# Fitting a minibinder to PTS sugar transporter subunit IIB

The site on the bacterial PTS sugar transporter subunit IIB posed a mixed chemical problem. A loop rich in glycine and small polar residues lay beside a stretch rich in methionine, so a binder had to cover nonpolar surface while compensating polar groups for the water they lost. Variants of a 93-residue minibinder, which faced the site with helices 1 and 3, were each compared with the best design so far, called the baseline. All structures and binding effects here were computed, and however plausible, none was measured.

Target sequence: MKNILLLCNGGMSTSLLVTKMKAYADSIGFECSIEAKPSAFVSKKKPEVDVILIGPQIRHQLKSIKLSVDPIPVEAIDMVAYGMMDGKKVIERVIELTSS

Starting binder: NEQQEREERITKSDVKEAMDFLNMLKDLVKNDKKASKLIKQVIKDFKKVARKSFSYIEKGKKMPLKEFFKLMEDFEEKNKKSMMKVFKAIENQ

Predicted complex (target, then binder):
Amino acid sequence: MKNILLLCNGGMSTSLLVTKMKAYADSIGFECSIEAKPSAFVSKKKPEVDVILIGPQIRHQLKSIKLSVDPIPVEAIDMVAYGMMDGKKVIERVIELTSS
Amino acid sequence: NEQQEREERITKSDVKEAMDFLNMLKDLVKNDKKASKLIKQVIKDFKKVARKSFSYIEKGKKMPLKEFFKLMEDFEEKNKKSMMKVFKAIENQ
Repeated sequence: MKNILLLCNGGMSTSLLVTKMKAYADSIGFECSIEAKPSAFVSKKKPEVDVILIGPQIRHQLKSIKLSVDPIPVEAIDMVAYGMMDGKKVIERVIELTSS
Repeated sequence: NEQQEREERITKSDVKEAMDFLNMLKDLVKNDKKASKLIKQVIKDFKKVARKSFSYIEKGKKMPLKEFFKLMEDFEEKNKKSMMKVFKAIENQ
């Protein structure tokens, strides 16, 4: 089971991407939980998750977020995958980032 | 009540989040005349989705997720080629 935290500025277009991510994950038997939160969510306390994805609109915060949550892997969602709501491509990247 | 307000704001925030992304793309291609025209049309089309989403909120209702996803899927399909051209223009800069 992999816990995925998605950081963004708001909710419902992220909710559509999350829905497509979960549908793909289910179709391949990848057990995961996906939660979307504002980027401020991590500023006070390190989350207990396996990977953090950030929306491309807040890519400028990538370095500061990485430092705050090290050693949790942090990556900006690919701009094309985000814009096309490509949940498969995002989940495939999560699998790569959380494989040991 | 704060939790309910956050859920309504999340709905409005989702529309705002998508608009912010499209405006980011518009800025990235501001020096490309063809791509700028394409993204501006995409933004005009998205504003129609935004207005329909807000009409549900004005009626004191949350938009059903199925209806919102349908609006977004139709928008994405209509604008798929334009978006790919905008992304290609960004890559070529």

## 1. E17I and F69V

Binder E17, in helix 1, lay against target G10 and hydrogen-bonded to T14 and, through backbone, to Q57. Binder F69, in helix 3, rested on target L16 and T19. With both changed, predicted affinity fell sharply, and the start remained the baseline.

The variant could not be placed reliably on the target, so its contacts were unknown. Isoleucine cannot replace a carboxylate's hydrogen bonds and valine covers less surface than phenylalanine, so either change could have been responsible.

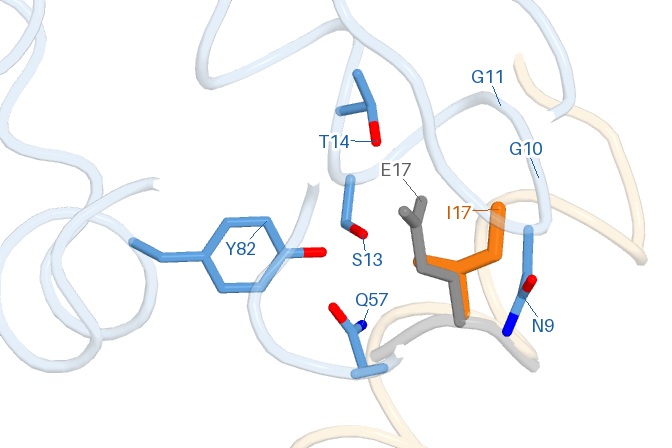
E17I is overlaid on the earlier design's structure near target G10, T14 and Q57, with the old side chain gray, the new one orange and target residues blue. Throughout, dashed lines are the polar contacts of just the one model drawn; some don't hold up in repeat predictions, and the text doesn't count them.

## 2. D20E

Binder D20, in helix 1, had no consistent partner on the target. Lengthening it to glutamate left predicted affinity about the same, and the change was not kept. E20 reached target N9 with a hydrogen bond, whose benefit may have been offset by restraining a more flexible side chain.

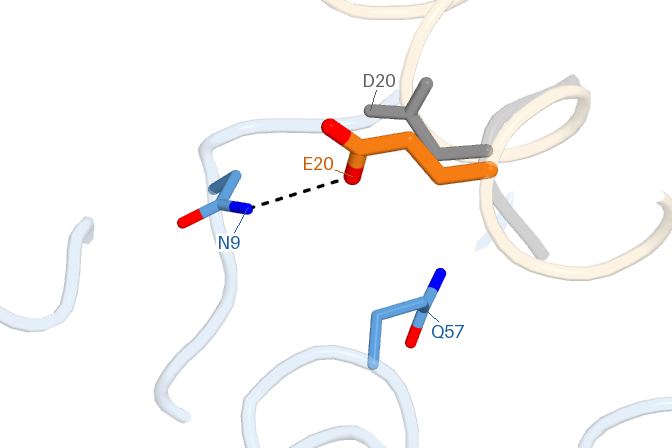
D20E is shown with target N9 and Q57.

## 3. F69H and E76L

In helix 3, binder F69 touched target L16 and T19, while binder E76 formed a salt bridge with target K20 and leaned on M85. The variant was predicted to bind far better and became the baseline.

H69 retained both neighbors and added hydrogen bonds to target S15 and the L16 backbone. L76 gave up the salt bridge and settled against target M84 and M85. A polar ring plausibly suited the serine and leucine the methionines, though neither change was tested alone.

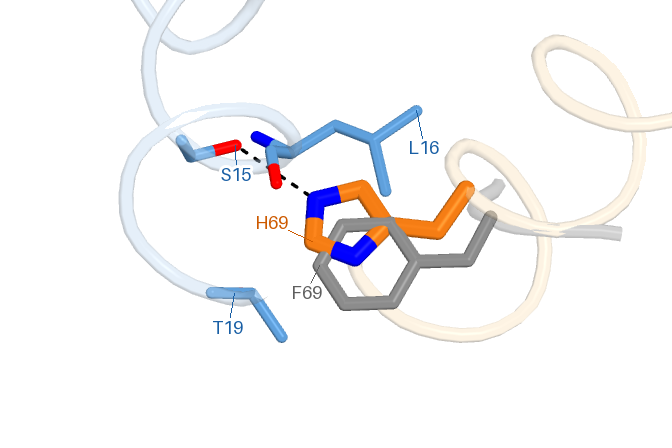
F69H is shown with target S15, L16 and T19.

## 4. F68L and E73D

In helix 3, binder F68 now had no regular target contact, and binder E73 only grazed target L16 and K20. Predicted affinity held about level, and neither change was kept. L68 reached target M12 and D73 formed a salt bridge with target K20, but binder H69 lost its backbone hydrogen bond. Gains and losses may have cancelled.

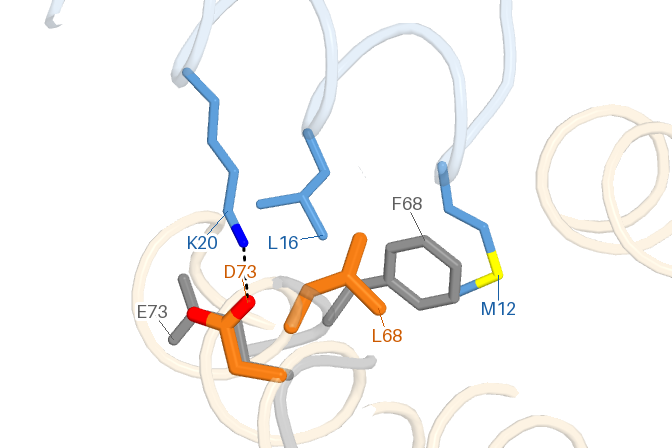
E73D and F68L are shown with target M12, L16 and K20.

## 5. L76R and F87I

Binder L76 sat on target M84 and M85, and binder F87, farther along helix 3, covered target M79, V80 and M84. The changes were predicted to destabilize the complex greatly and were dropped.

R76 kept both methionine contacts and hydrogen-bonded to the target M84 backbone, but brought positive charge close to target K20. I87 no longer reached target M84. Repulsion, poorer packing or both could explain the loss.

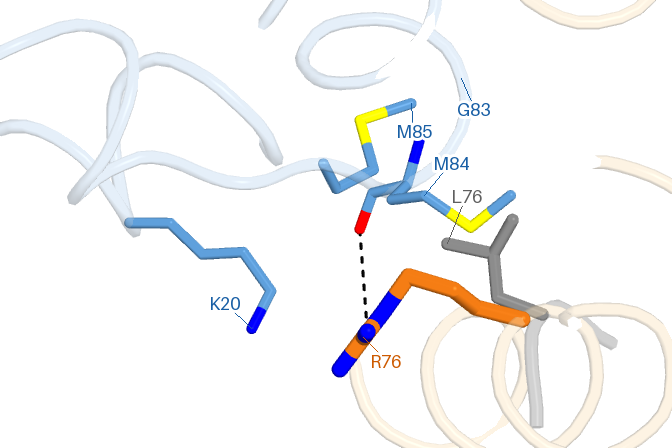
L76R is shown with target K20, M84 and M85.

## 6. L28E and H69K

Binder L28, in helix 1, touched target M79, while binder H69 hydrogen-bonded to target S15 and the L16 backbone and also touched T19. The variant was a poorer predicted binder, so the baseline stood.

E28 found no lasting partner, and K69 retained only packing against target L16. Each change removed interactions that probably helped, and their costs could not be separated here.

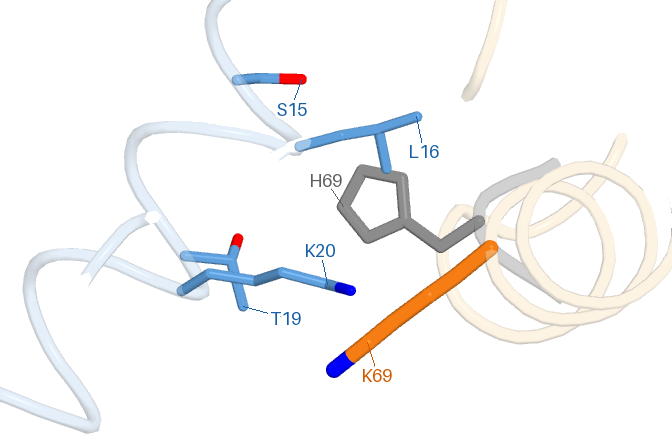
H69K is shown with target S15, L16, T19 and K20.

## 7. F21W

Binder F21, in helix 1, nestled among target P56, Q57, M79, Y82 and G83. Tryptophan there was expected to reduce affinity greatly and was not kept.

W21 gained target G11 and M12 but lost G83, and neighboring binder M24 came away from target P56 and M79. The larger ring probably did not fit the same space, reaching new partners at the expense of the surrounding packing.

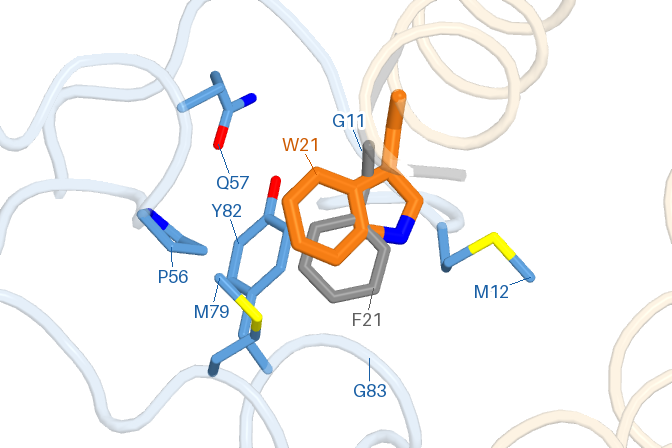
F21W is shown with target G11, M12, P56, Q57, M79, Y82 and G83.

## 8. R9V

Binder R9, early in helix 1, made no sustained contact with the target. The valine variant was predicted to bind about as well, and the baseline stayed. V9 also lacked a partner, consistent with a position outside the interface.

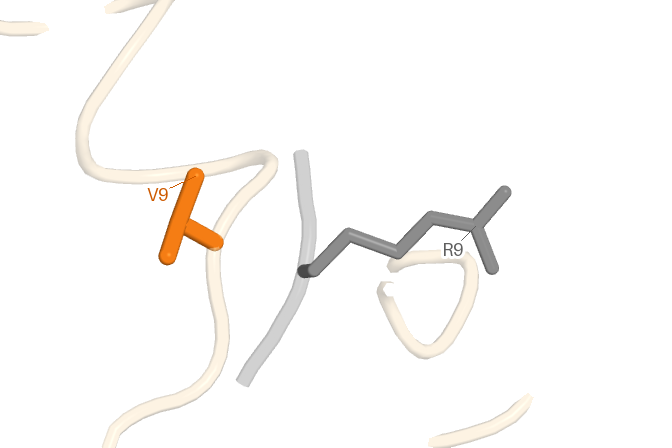
R9V is shown with no target residue near enough to draw.

## 9. D20E and F87L

Binder D20 only brushed target N9, and binder F87 covered target M79, V80 and M84. Predicted affinity rose, and both changes entered the baseline.

E20 hydrogen-bonded to target N9, while L87 kept all the ring's partners. Elsewhere, binder D14 gained hydrogen bonds to target S15. D20E alone had been neutral, which hinted at a role for leucine, but that test used a different baseline and could not settle the credit.

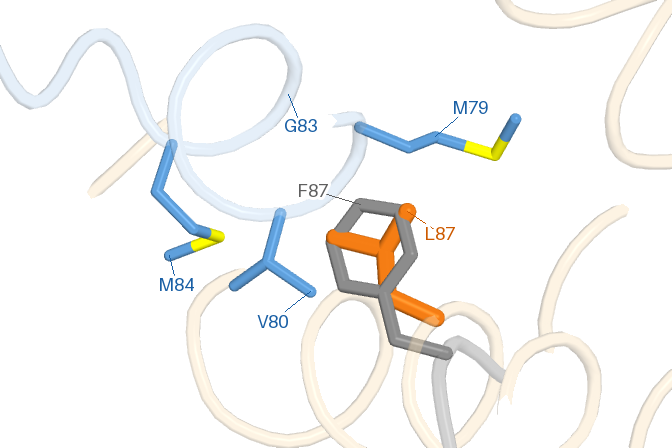
F87L is shown with target M79, V80, G83 and M84.

## 10. E20K

Binder E20 held a hydrogen bond to target N9. Reversing its charge made a far poorer predicted binder, and glutamate stayed.

K20 had no stable contact, and binder D14 shifted from target T14 and S15 toward G11 and M12. Since aspartate had earlier matched glutamate without bonding to N9, the charge reversal probably mattered more than that lost bond.

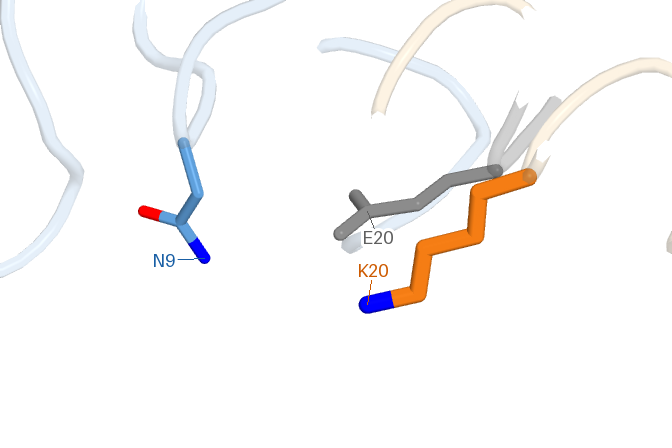
E20K is shown with target N9.

## 11. L28E

Binder L28, which lay against target M79, was now changed alone. Predicted affinity fell, and leucine was retained.

E28 traded the methionine contact for a salt bridge with target R59. Charged groups give up favorable hydration to pair, so the bridge probably did not repay the lost nonpolar packing. This change might also have accounted for much of the loss in trial 6.

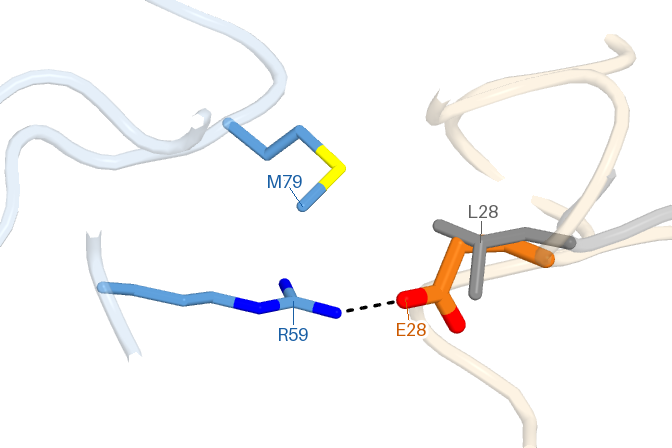
L28E is shown with target R59 and M79.

## 12. D14Q and L87F

Binder D14, in helix 1, touched target T14 and hydrogen-bonded to the side chain and backbone of S15. Binder L87 contacted target M79, V80 and M84. The changes had little effect on predicted affinity and were not carried forward.

Q14 hydrogen-bonded to target S15 and the L16 backbone, and F87 kept leucine's partners. Each replacement seemed able to do its predecessor's job, although opposing effects could have been hidden.

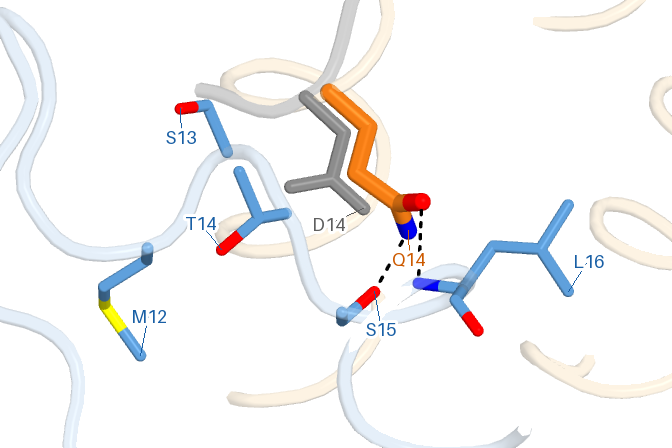
D14Q is shown with target T14, S15 and L16.

## 13. E17A and H69N

Binder E17 now hydrogen-bonded to target Q57 and the backbone of N9 and G10. Binder H69 bonded to target S15 and touched L16. The variant was predicted to bind far worse and was set aside.

A17 scarcely reached the glutamate's partners, while N69 kept target L16 and bonded to T19 instead of S15. Binder D14 also lost target T14 and S15. Removing the carboxylate from the loop was a likely cause, but H69N may have contributed.

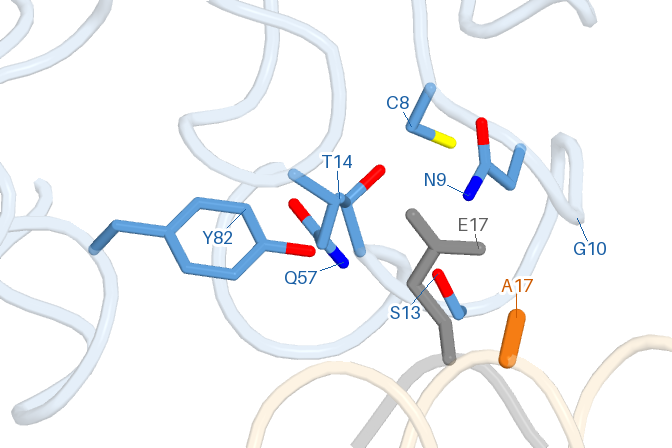
E17A is shown with target N9, G10, T14 and Q57.

## 14. E17P

Binder E17, with its hydrogen bonds to target N9, G10 and Q57, was changed alone to proline. This was predicted to destabilize the complex severely, and the baseline held.

P17 touched target G10 and kept the backbone bond to Q57, but the other hydrogen bonds vanished, as did those from binder D14 to target S15. The loop probably needed the carboxylate, and proline may also have strained helix 1.

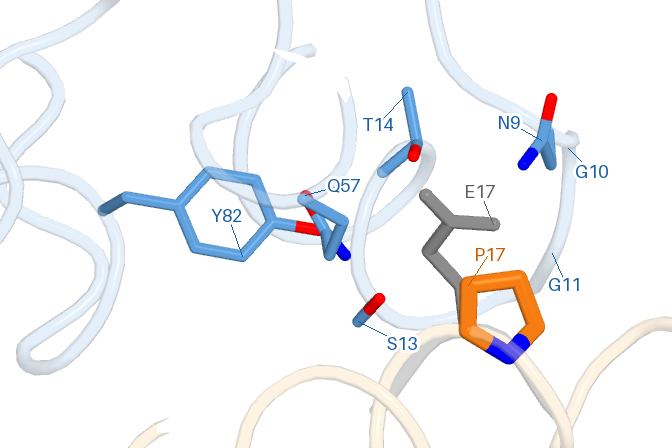
E17P is shown with target N9, G10, S13 and Q57.

## 15. E17V and L76H

Binder E17 bonded to target N9, G10 and Q57, and binder L76 rested on target M85. Predicted affinity fell steeply, so neither change was kept.

V17 touched target N9 and G10 without hydrogen bonding, and binder D14 again lost target T14 and S15. H76 still contacted target M85. Its effect was not isolated, but every variant lacking E17 had fared badly, suggesting that nonpolar contact could not replace the glutamate's bonds.

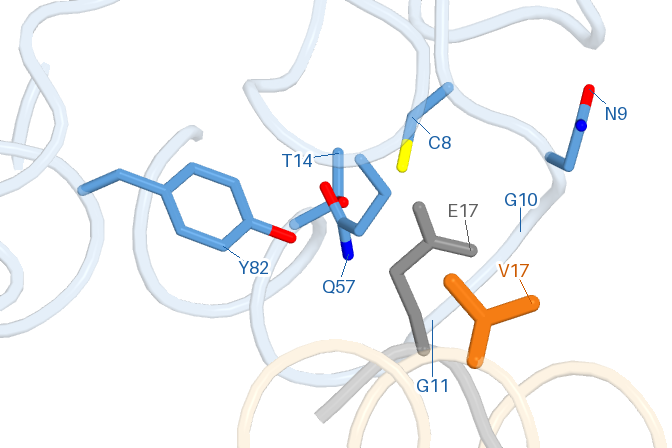
E17V is shown with target C8, N9, G10 and Q57.

## 16. A18Y

Binder A18, in helix 1, had no persistent contact with the target. Tyrosine there was expected to enhance affinity, and the variant became the baseline.

Y18 lay against target G83 and M85 and hydrogen-bonded to the G83 backbone. Nearby packing shifted, with target M84 gaining binder L76 and M83 while losing binder M84 and L87. The ring probably bridged a gap that alanine could not, placing its hydroxyl within reach of the backbone.

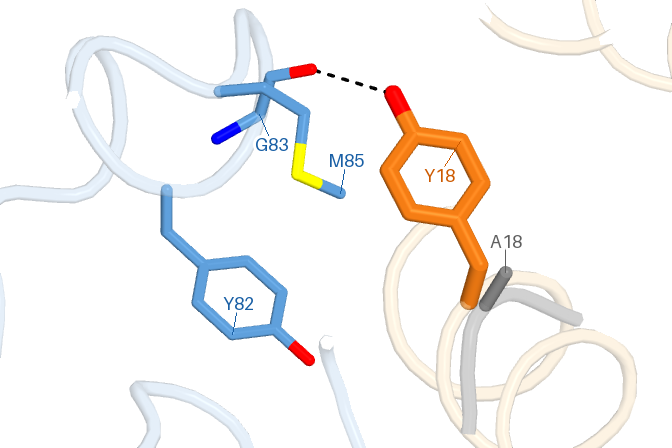
A18Y is shown with target Y82, G83 and M85.

## The final design

The best design came from trial 16 and carried A18Y, D20E, F69H, E76L and F87L. It was predicted to bind far better than the start, with a confidently modelled interface.

Final binder: NEQQEREERITKSDVKEYMEFLNMLKDLVKNDKKASKLIKQVIKDFKKVARKSFSYIEKGKKMPLKEFHKLMEDFLEKNKKSMMKVLKAIENQ

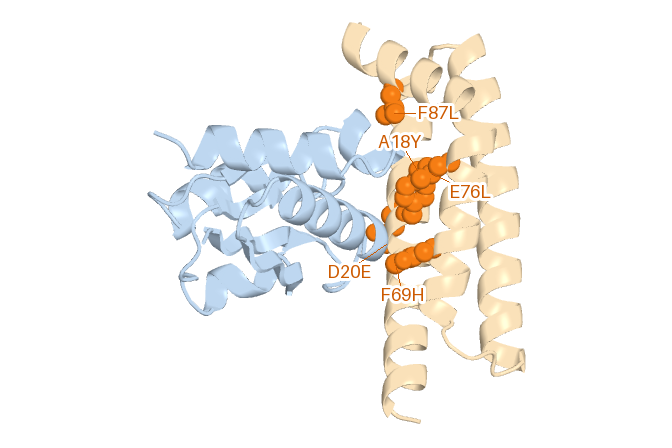
The final complex is shown with the target pale blue, the binder pale orange and the side chains that differ from the start as orange spheres.

## What the target wanted from a binder

Around the target's polar loop, the predictions favored acidic and hydrogen-bonding side chains. Binder E17, engaging the loop backbone and target Q57, was the clearest case. Binder position 20 favored an acid over lysine, even though E20 was not among the final contacts. Target S15 was served by binder D14, where glutamine seemed tolerated, and by binder H69.

On the nonpolar side, the predictions favored binder F21 among target P56, Y82 and G83, and binder M24 and L28 against target M79. Leucine or phenylalanine at binder position 87 covered target M79 and V80. Binder L76, whose predicted gain came jointly with H69, met target M84 and M85, and binder Y18 supplied both packing and a hydrogen bond at target G83.

The predictions argued against nonpolar residues at binder position 17, positive charge at 20, tryptophan at 21 and glutamate at 28. Arginine at 76, near target K20, was also suspect, although it was tested only in a pair. A new salt bridge or hydrogen bond did not by itself ensure higher predicted affinity, and had to be weighed against what the change displaced.